# Nanobody mutations against a PadR-family protein

The target was transcription regulator PadR N-terminal domain-containing protein.

Target sequence: MQVKIDPESFLPLKPAAFHILLALVDGERHGYGIMQEVRQSTNNSVKLGPGTLYGTIKRLLADGLILESEERPDAELDDERRRYYYLTELGRRVITLEVQRLANLVNMASAKKLLDGSIAGGNF

Starting nanobody (VHH), numbered sequentially along the chain: EVQLVESGGGLVQPGRSLTLSCAASGFAVSELRTGWYRQAPGKQRELVAAIHGGSIVYADSVKGRFTISRDNAKNSIYLQMNSLRPEDTALYYCAAIDFDEFIIYWGQGTQVTVSS

Backbone model:
Amino acid sequence: MQVKIDPESFLPLKPAAFHILLALVDGERHGYGIMQEVRQSTNNSVKLGPGTLYGTIKRLLADGLILESEERPDAELDDERRRYYYLTELGRRVITLEVQRLANLVNMASAKKLLDGSIAGGNF
Amino acid sequence: EVQLVESGGGLVQPGRSLTLSCAASGFAVSELRTGWYRQAPGKQRELVAAIHGGSIVYADSVKGRFTISRDNAKNSIYLQMNSLRPEDTALYYCAAIDFDEFIIYWGQGTQVTVSS
């Protein structure tokens, strides 16, 4: 028997899941690399602790939104073998839909004049 | 046509072991996420263990007791279940998931009953 997976069934994403998936959009990363990417891309406004990070990764793996690659050393950091994570096509579809959902919410808020001119001038 | 055929279920005493087998056809087990799900009476189907490429995932309730493996030459996956408990009683399904086409393929299921 075959059943279709509905990518919208994963929405809305919890904040940690959103940041992890977004951090993986442009390539695979190991856990430390994900934490570093989230800190850098949010100017340190979002910090994922290891417990939250790996707990969320476990759920994303179980849901099939990400997969592990084979363990390998990070040539940029050290010779310790690390597990890398990457998006599945389902994971890529889910993060895309979540970004679209958020953009629609921001457009709605802008239409209600909640946003000032400092971020106005674009549709999201 | 994708097909999944489970075998190896049965009645077993607590603390004993079973091995479930799943023969796949219509795809290579190396190409899709494959694994085992189970459904106890009155409960939702839940992931037990899955494998894709080099990635393996286990449910917390079975970690350390169950081992999933894959044999690409026989196009099969296996679930070694050790230290079985009454709460492991369920209908066990082999599944294959195509994350590019967003499709789940299910086997017919094999019953595992753990009781004295």

All structures and binding outcomes here were computed, not measured.

## Trial 1: F102Y+I104L

After F102Y+I104L, the binder was predicted to bind more loosely than the starting design, which remained the incumbent. Both original CDR3 residues made backbone-to-backbone hydrogen bonds with the target, F102 with I5 and I104 with V3. F102 also packed against target P7, E89, L90 and R93, and I104 against I5. The variant could not be placed reliably, so the effects of the added hydroxyl and the shifted branch point stayed unclear.

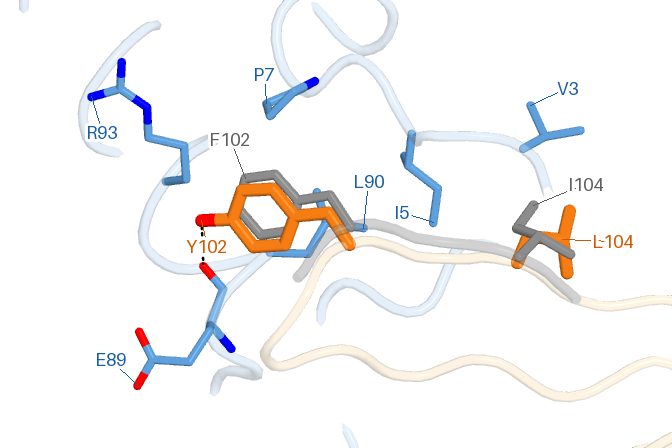
F102Y+I104L beside target V3, I5, P7, E89, L90 and R93, with old side chains in gray, new ones in orange and target residues in blue. Here and below, any dashes link polar atoms that lie close in one sampled model; the discussion ignores those that don't recur across predictions.

## Trial 2: F99Y

Introducing F99Y left predicted binding about the same, and the incumbent stayed. In CDR3, either ring rested against target G64, T88 and L90, although tyrosine lacked the backbone hydrogen bond that phenylalanine made with L90. The patch apparently tolerated a hydroxyl without rewarding it.

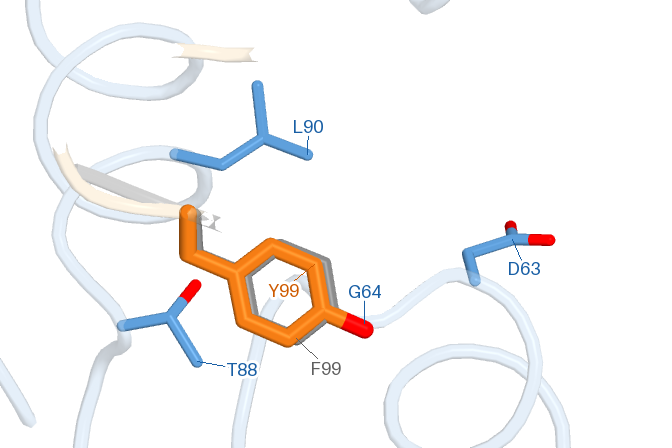
F99Y with target D63, G64, T88 and L90.

## Trial 3: G54V

Per the model, G54V probably raised affinity, and the variant became the incumbent. Glycine at this CDR2 position had made no lasting contact, whereas valine reached S69 and E70 in a target loop. Adding a side chain plausibly filled some empty space, and it may also have made CDR2 less flexible.

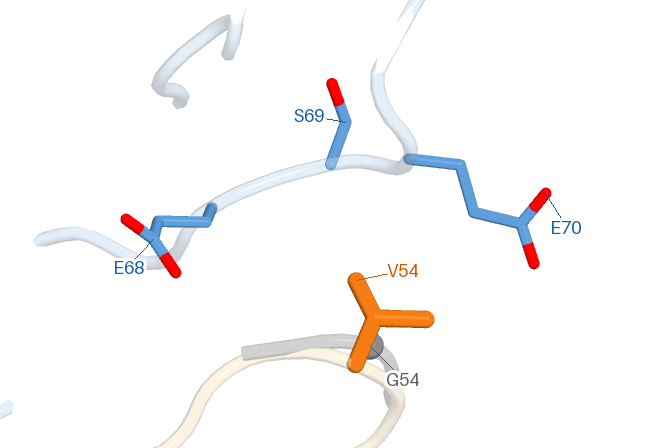
G54V next to target E68, S69 and E70.

## Trial 4: V54A+D100S

The computed verdict on V54A+D100S was stabilizing for binding, and both mutations were carried forward. Alanine kept the contact with target E70 but gave up S69, while the binder's neighboring S55 gained a hydrogen bond to the backbone of target E68. In CDR3, D100 had put a negative charge near target E89, which the neutral serine only grazed. Either a better-seated CDR2 or reduced repulsion could have accounted for the gain.

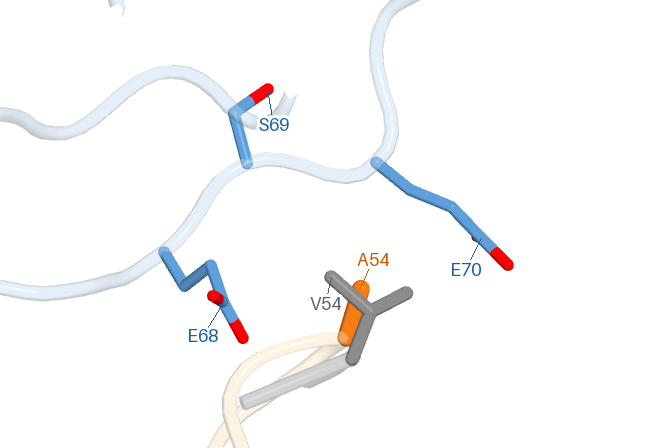
V54A alongside target E68, S69 and E70.

## Trial 5: R33N+I104F+Y105I

The binder with R33N+I104F+Y105I fell far below the incumbent in predicted binding and was dropped. R33 in CDR1 had hydrogen-bonded to the backbone of the target's helical L61 and A62. In CDR3, I104 had paired with target V3 and packed against V3 and I5, while Y105 lay against Q2. No dependable complex emerged for the variant. Asparagine may have been too short, or phenylalanine too bulky, but no single mutation could be blamed.

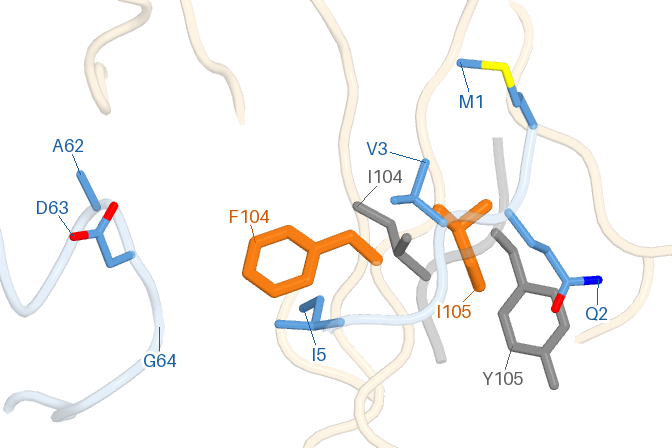
I104F+Y105I with target residues including M1, Q2, V3 and I5.

## Trial 6: R33K+S55R+Y105R

After R33K+S55R+Y105R, the binder was expected to bind far more loosely, so the incumbent stood. These mutations again replaced R33 and Y105, along with the small CDR2 serine that sat against target L67 and E68 and bonded to the E68 backbone. Arginine might seem a natural partner for that acidic stretch, but it needs much more room than serine. The model found no convincing binding mode, leaving the cause unresolved.

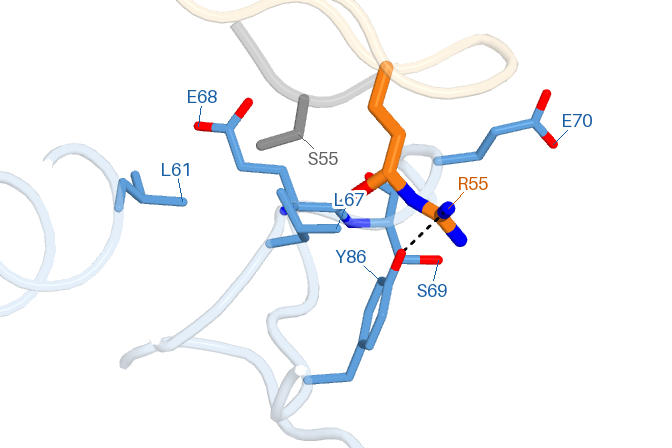
S55R among target L61, L67, E68, S69, E70 and Y86.

## Trial 7: R33K+F99Y

Introducing R33K+F99Y lowered predicted binding sharply, and neither mutation was kept. The variant's placement was too uncertain to read contacts from. F99Y, facing target G64, T88 and L90, had been neutral in the starting design, so suspicion fell on R33K or on the combination. Lysine retains the charge of arginine but lacks its broad hydrogen-bonding group, which may have mattered for engaging the backbone of target L61 and A62.

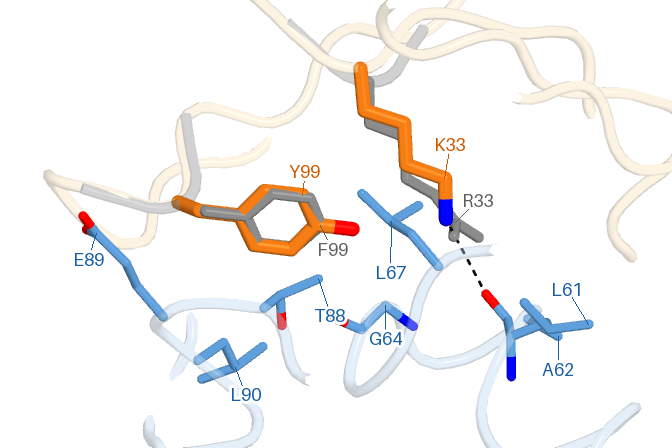
R33K+F99Y with target L61, A62, G64, L67, T88, E89 and L90.

## Trial 8: R33Y+F99L+S100D

Per the model, R33Y+F99L+S100D probably boosted affinity, and this variant took over as the incumbent. Y33 preserved the hydrogen bonding to the backbone of target L61 and A62 and added packing against G64 and L67. L99 covered target G64, T88 and L90 as phenylalanine had, and made a backbone hydrogen bond with L90 that the previous incumbent lacked. The restored D100 only brushed target E89, and binder Y58 gained a backbone hydrogen bond to target K58.

Tyrosine plausibly suited the site by combining a hydrogen-bond donor with a flat packing surface, though its contribution was not isolated.

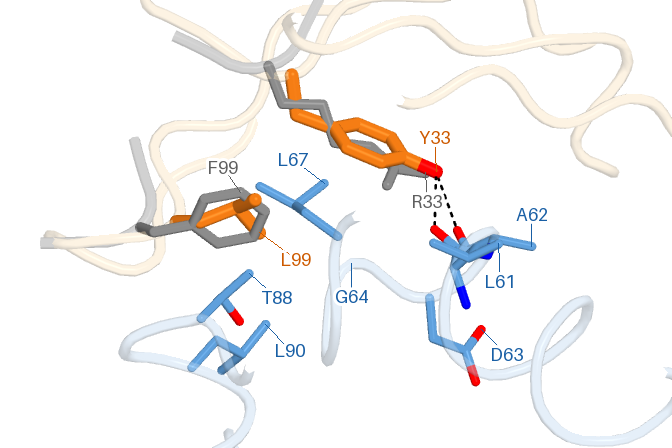
R33Y+F99L with target L61, A62, D63, G64, L67, T88 and L90.

## Trial 9: I97L+E101D+F102I

For I97L+E101D+F102I, the predicted effect on binding was destabilizing, and the incumbent was retained. Position 97 hardly met target I5 with either side chain. D101 lost the backbone hydrogen bond that E101 made to target K4. I102 kept its backbone bond with target I5 and packed against I5, E89 and L90, but no longer reached P7 or R93. Elsewhere, binder A54 left target E70, while L99 gained target L67 and I104 gained V3. The losses at 101 and 102 may have outweighed those additions.

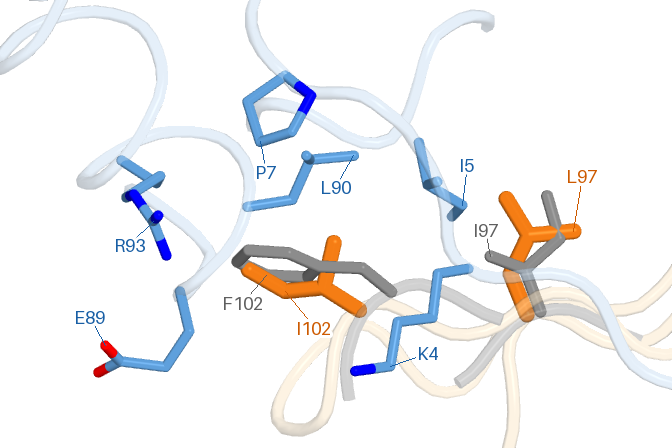
I97L+F102I near target K4, I5, P7, E89, L90 and R93.

## Trial 10: A54S+E101H+F102W

The binder with A54S+E101H+F102W was predicted to underperform the incumbent by a wide margin and was set aside. Beforehand, A54 had touched target E70, E101 had bonded to target K4, and F102 had sat among target P7, E89, L90 and R93. No trustworthy arrangement was obtained afterward. Tryptophan could have been too large for that site, but the other mutations might also have contributed.

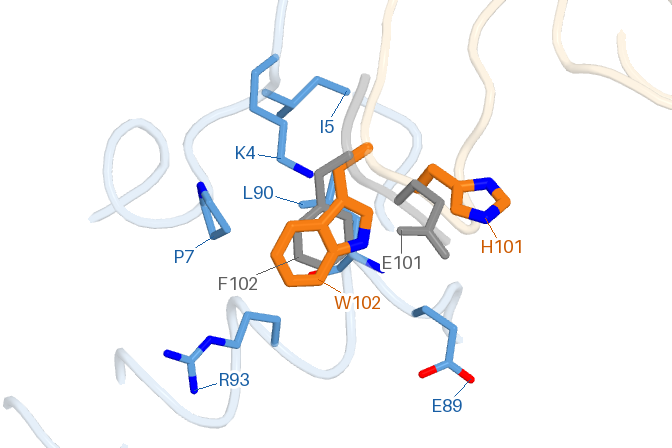
E101H+F102W with target K4, I5, P7, E89, L90 and R93.

## Trial 11: V57L+D100N

After V57L+D100N, the binder was expected to bind much as before, and the incumbent did not change. Leucine in CDR2 met the same target helix residues as valine: K58, L61 and A62. Asparagine, like aspartate, only skimmed target E89, and removing the charge brought no evident benefit in this pairing. Binder S55 gained a hydrogen bond to target E68 and L99 reached target L67, while A54 lost target E70.

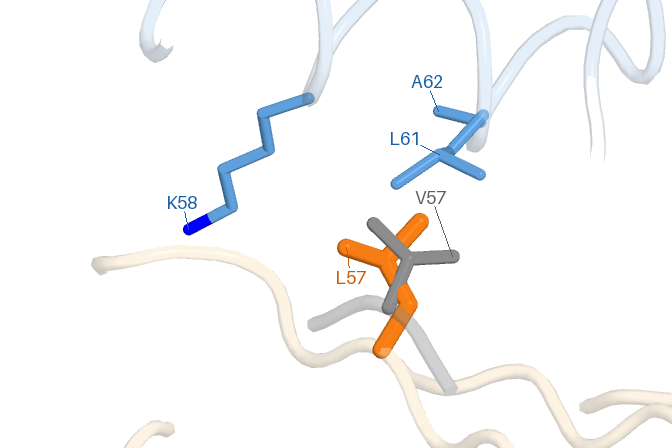
V57L against target K58, L61 and A62.

## Trial 12: F102L

Introducing F102L greatly reduced predicted binding, so phenylalanine stayed. Leucine retained the backbone bond with target I5 and the packing against P7, L90 and R93, but lost E89. Binder A54 also lost target E70 and L99 gained target L67, though both shifts had occurred in the neutral trial 11. The contact changes looked modest for so large a drop, suggesting that the flat aromatic ring filled this site in a way leucine could not.

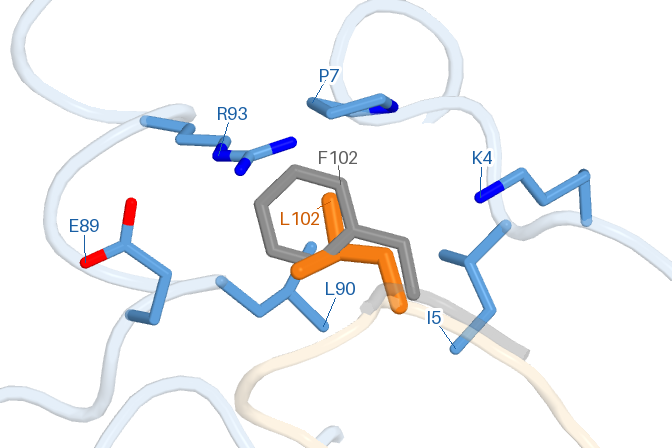
F102L among target K4, I5, P7, E89, L90 and R93.

## Trial 13: F102Y+I103T

According to the model, F102Y+I103T probably lowered affinity, and the pair was not adopted. Y102 kept the backbone bond with target I5 and the contacts with P7, L90 and R93, but traded packing against E89 for I5. T103 still lay against target Q2 and added a hydrogen bond to K4, which was not enough to yield a net gain. A poorly accommodated hydroxyl at 102 would fit both this result and trial 1, although neither tested F102Y alone.

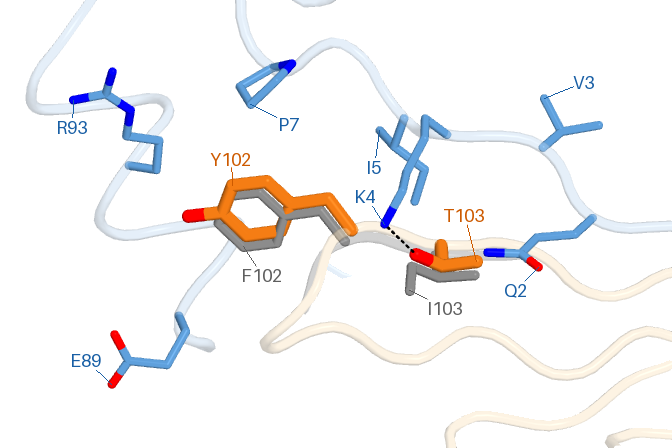
F102Y+I103T with target Q2, V3, K4, I5, P7, E89 and R93.

## Trial 14: S55R

The computed verdict on S55R was strongly destabilizing for binding, and serine was retained. Serine had packed against target L67 and E68 and bonded to the E68 backbone. Arginine still touched E68, but lost L67 and bonded to the S69 backbone instead. Binder A54 also parted from target E70, and V57 from target A62. The long side chain likely unseated CDR2, whatever attraction its charge offered toward the nearby glutamates.

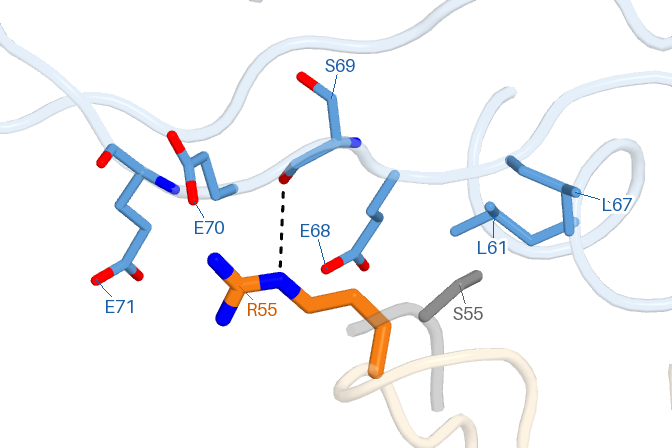
S55R beside target L61, L67, E68, S69, E70 and E71.

## Trial 15: Y33E+H52W+I56H

The binder with Y33E+H52W+I56H trailed far behind the incumbent in predicted binding and was discarded. Y33 and the CDR2 residue H52 had both leaned on target L67, whereas I56 scarcely reached target E68. Without a reliable structure for the variant, any explanation was tentative. Charged glutamate cannot donate a hydrogen bond to the target backbone as tyrosine can, and tryptophan may have crowded L67.

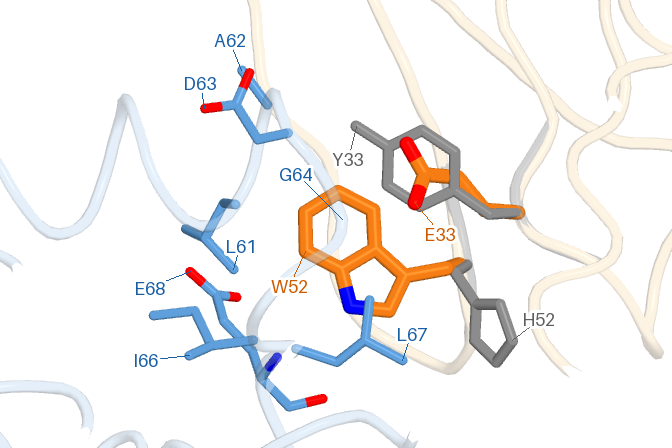
Y33E+H52W, with the variant laid onto the earlier design's pose, near target L61, A62, G64, L67 and E68.

## Trial 16: I97A

After I97A, modelled binding was essentially unchanged, and the incumbent held. This CDR3 position made only glancing contact with target I5 before and after. Binder I104 picked up packing against target V3, while L99 lost its packing against target L90. Trimming so much side chain at no clear cost suggested that I97 contributed little to the interface.

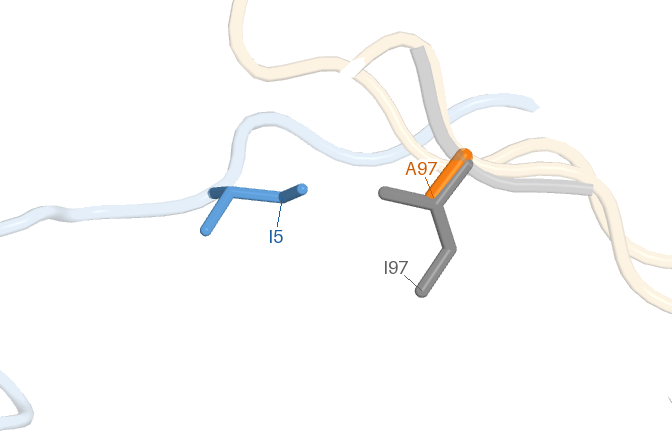
I97A with target I5.

## Trial 17: S55Y+I97Y+D100L

Introducing S55Y+I97Y+D100L cut predicted binding steeply, and none of the mutations went forward. Y55 packed against target E68 and S69 and bonded to the backbone of S69 and E70, abandoning serine's L67 contact and E68 bond. Y97 remained marginal at target I5, and L100 packed against target E89. Meanwhile, binder A54 lost target E70, V57 lost A62, and Y58 lost its bond to K58. The resemblance to S55R suggested that bulk at 55 had again displaced CDR2, though the other mutations could not be cleared.

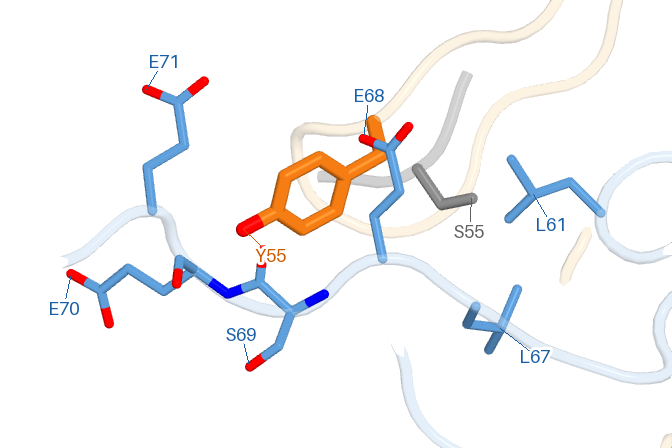
S55Y with target L61, L67, E68, S69, E70 and E71.

## Trial 18: I103V

Per the model, I103V probably did not alter affinity, so isoleucine remained. Both side chains rested against Q2 in the target's N-terminal strand. Both are also beta-branched and suit an extended backbone, which may explain why the extra carbon was dispensable.

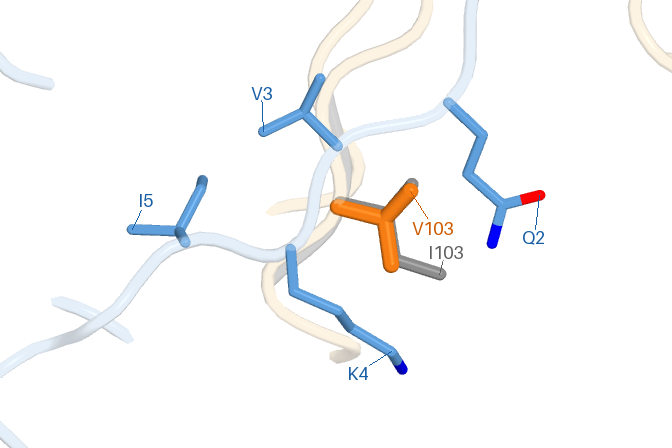
I103V alongside target Q2, V3, K4 and I5.

## Trial 19: Y58F+E101K

The prediction for Y58F+E101K was neutral for binding, and the incumbent was kept. In CDR2, F58 preserved the backbone hydrogen bond to target K58, which did not need the tyrosine hydroxyl. K101 lost the bond to target K4 and found no stable replacement. That this loss and a charge reversal were tolerated suggested that position 101 was secondary, and made F102I the likelier problem in trial 9.

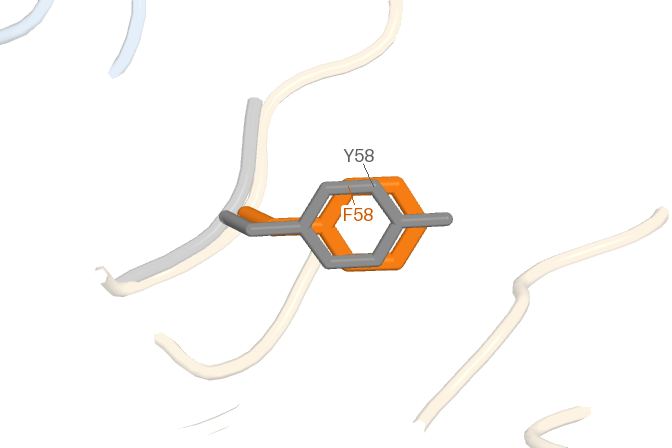
Y58F, with no target residue near enough to be drawn.

## The best design and what the predictions favored

The best design was the variant from trial 8, with far better predicted binding than the start. Its net mutations were R33Y+G54A+F99L, since position 100 had returned to aspartate.

Final sequence: EVQLVESGGGLVQPGRSLTLSCAASGFAVSELYTGWYRQAPGKQRELVAAIHGASIVYADSVKGRFTISRDNAKNSIYLQMNSLRPEDTALYYCAAIDLDEFIIYWGQGTQVTVSS

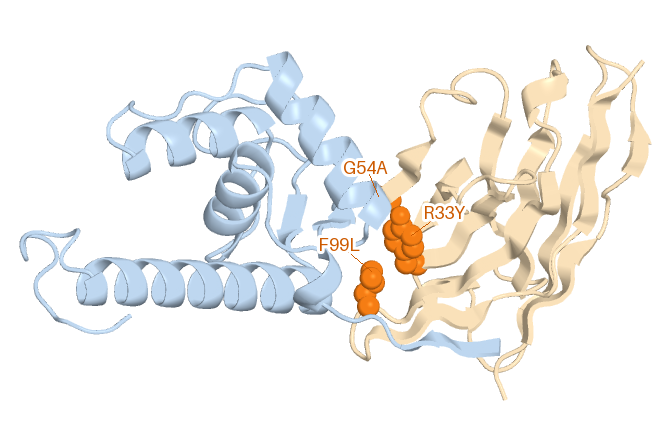
The whole final complex, with the target in pale blue, the binder in pale orange and side chains that differ from the start as orange spheres.

The predictions favored a binder that ran alongside the target's N-terminus, with backbone hydrogen bonds from F102, I104 and framework W106 to target I5, V3 and M1, respectively. Phenylalanine was the preferred side chain at 102, among target P7, E89, L90 and R93. Leucine alone was very costly there, and every combination carrying tyrosine, isoleucine or tryptophan also lost ground.

Around target L61 to L67, the best design used tyrosine at 33 for both hydrogen bonding and packing, with a hydrophobic leucine at 99 against target G64, T88 and L90. Those mutations arrived together and shared the credit. In CDR2, the predictions favored a small side chain over glycine at 54, serine at 55 against the target E68 backbone, and an aliphatic residue at 57 on the target helix. Binder H52 against target L67 and the salt bridge from framework D60 to target K58 persisted, though neither was tested alone.

Binder positions 58, 97, 100, 101 and 103 each accepted some substitution. The changes to avoid, on these predictions, were replacing F102, putting a bulky residue at 55 even when its charge complemented the target, and, less certainly because they appeared only in combinations, placing lysine, asparagine or glutamate at 33 or replacing I104.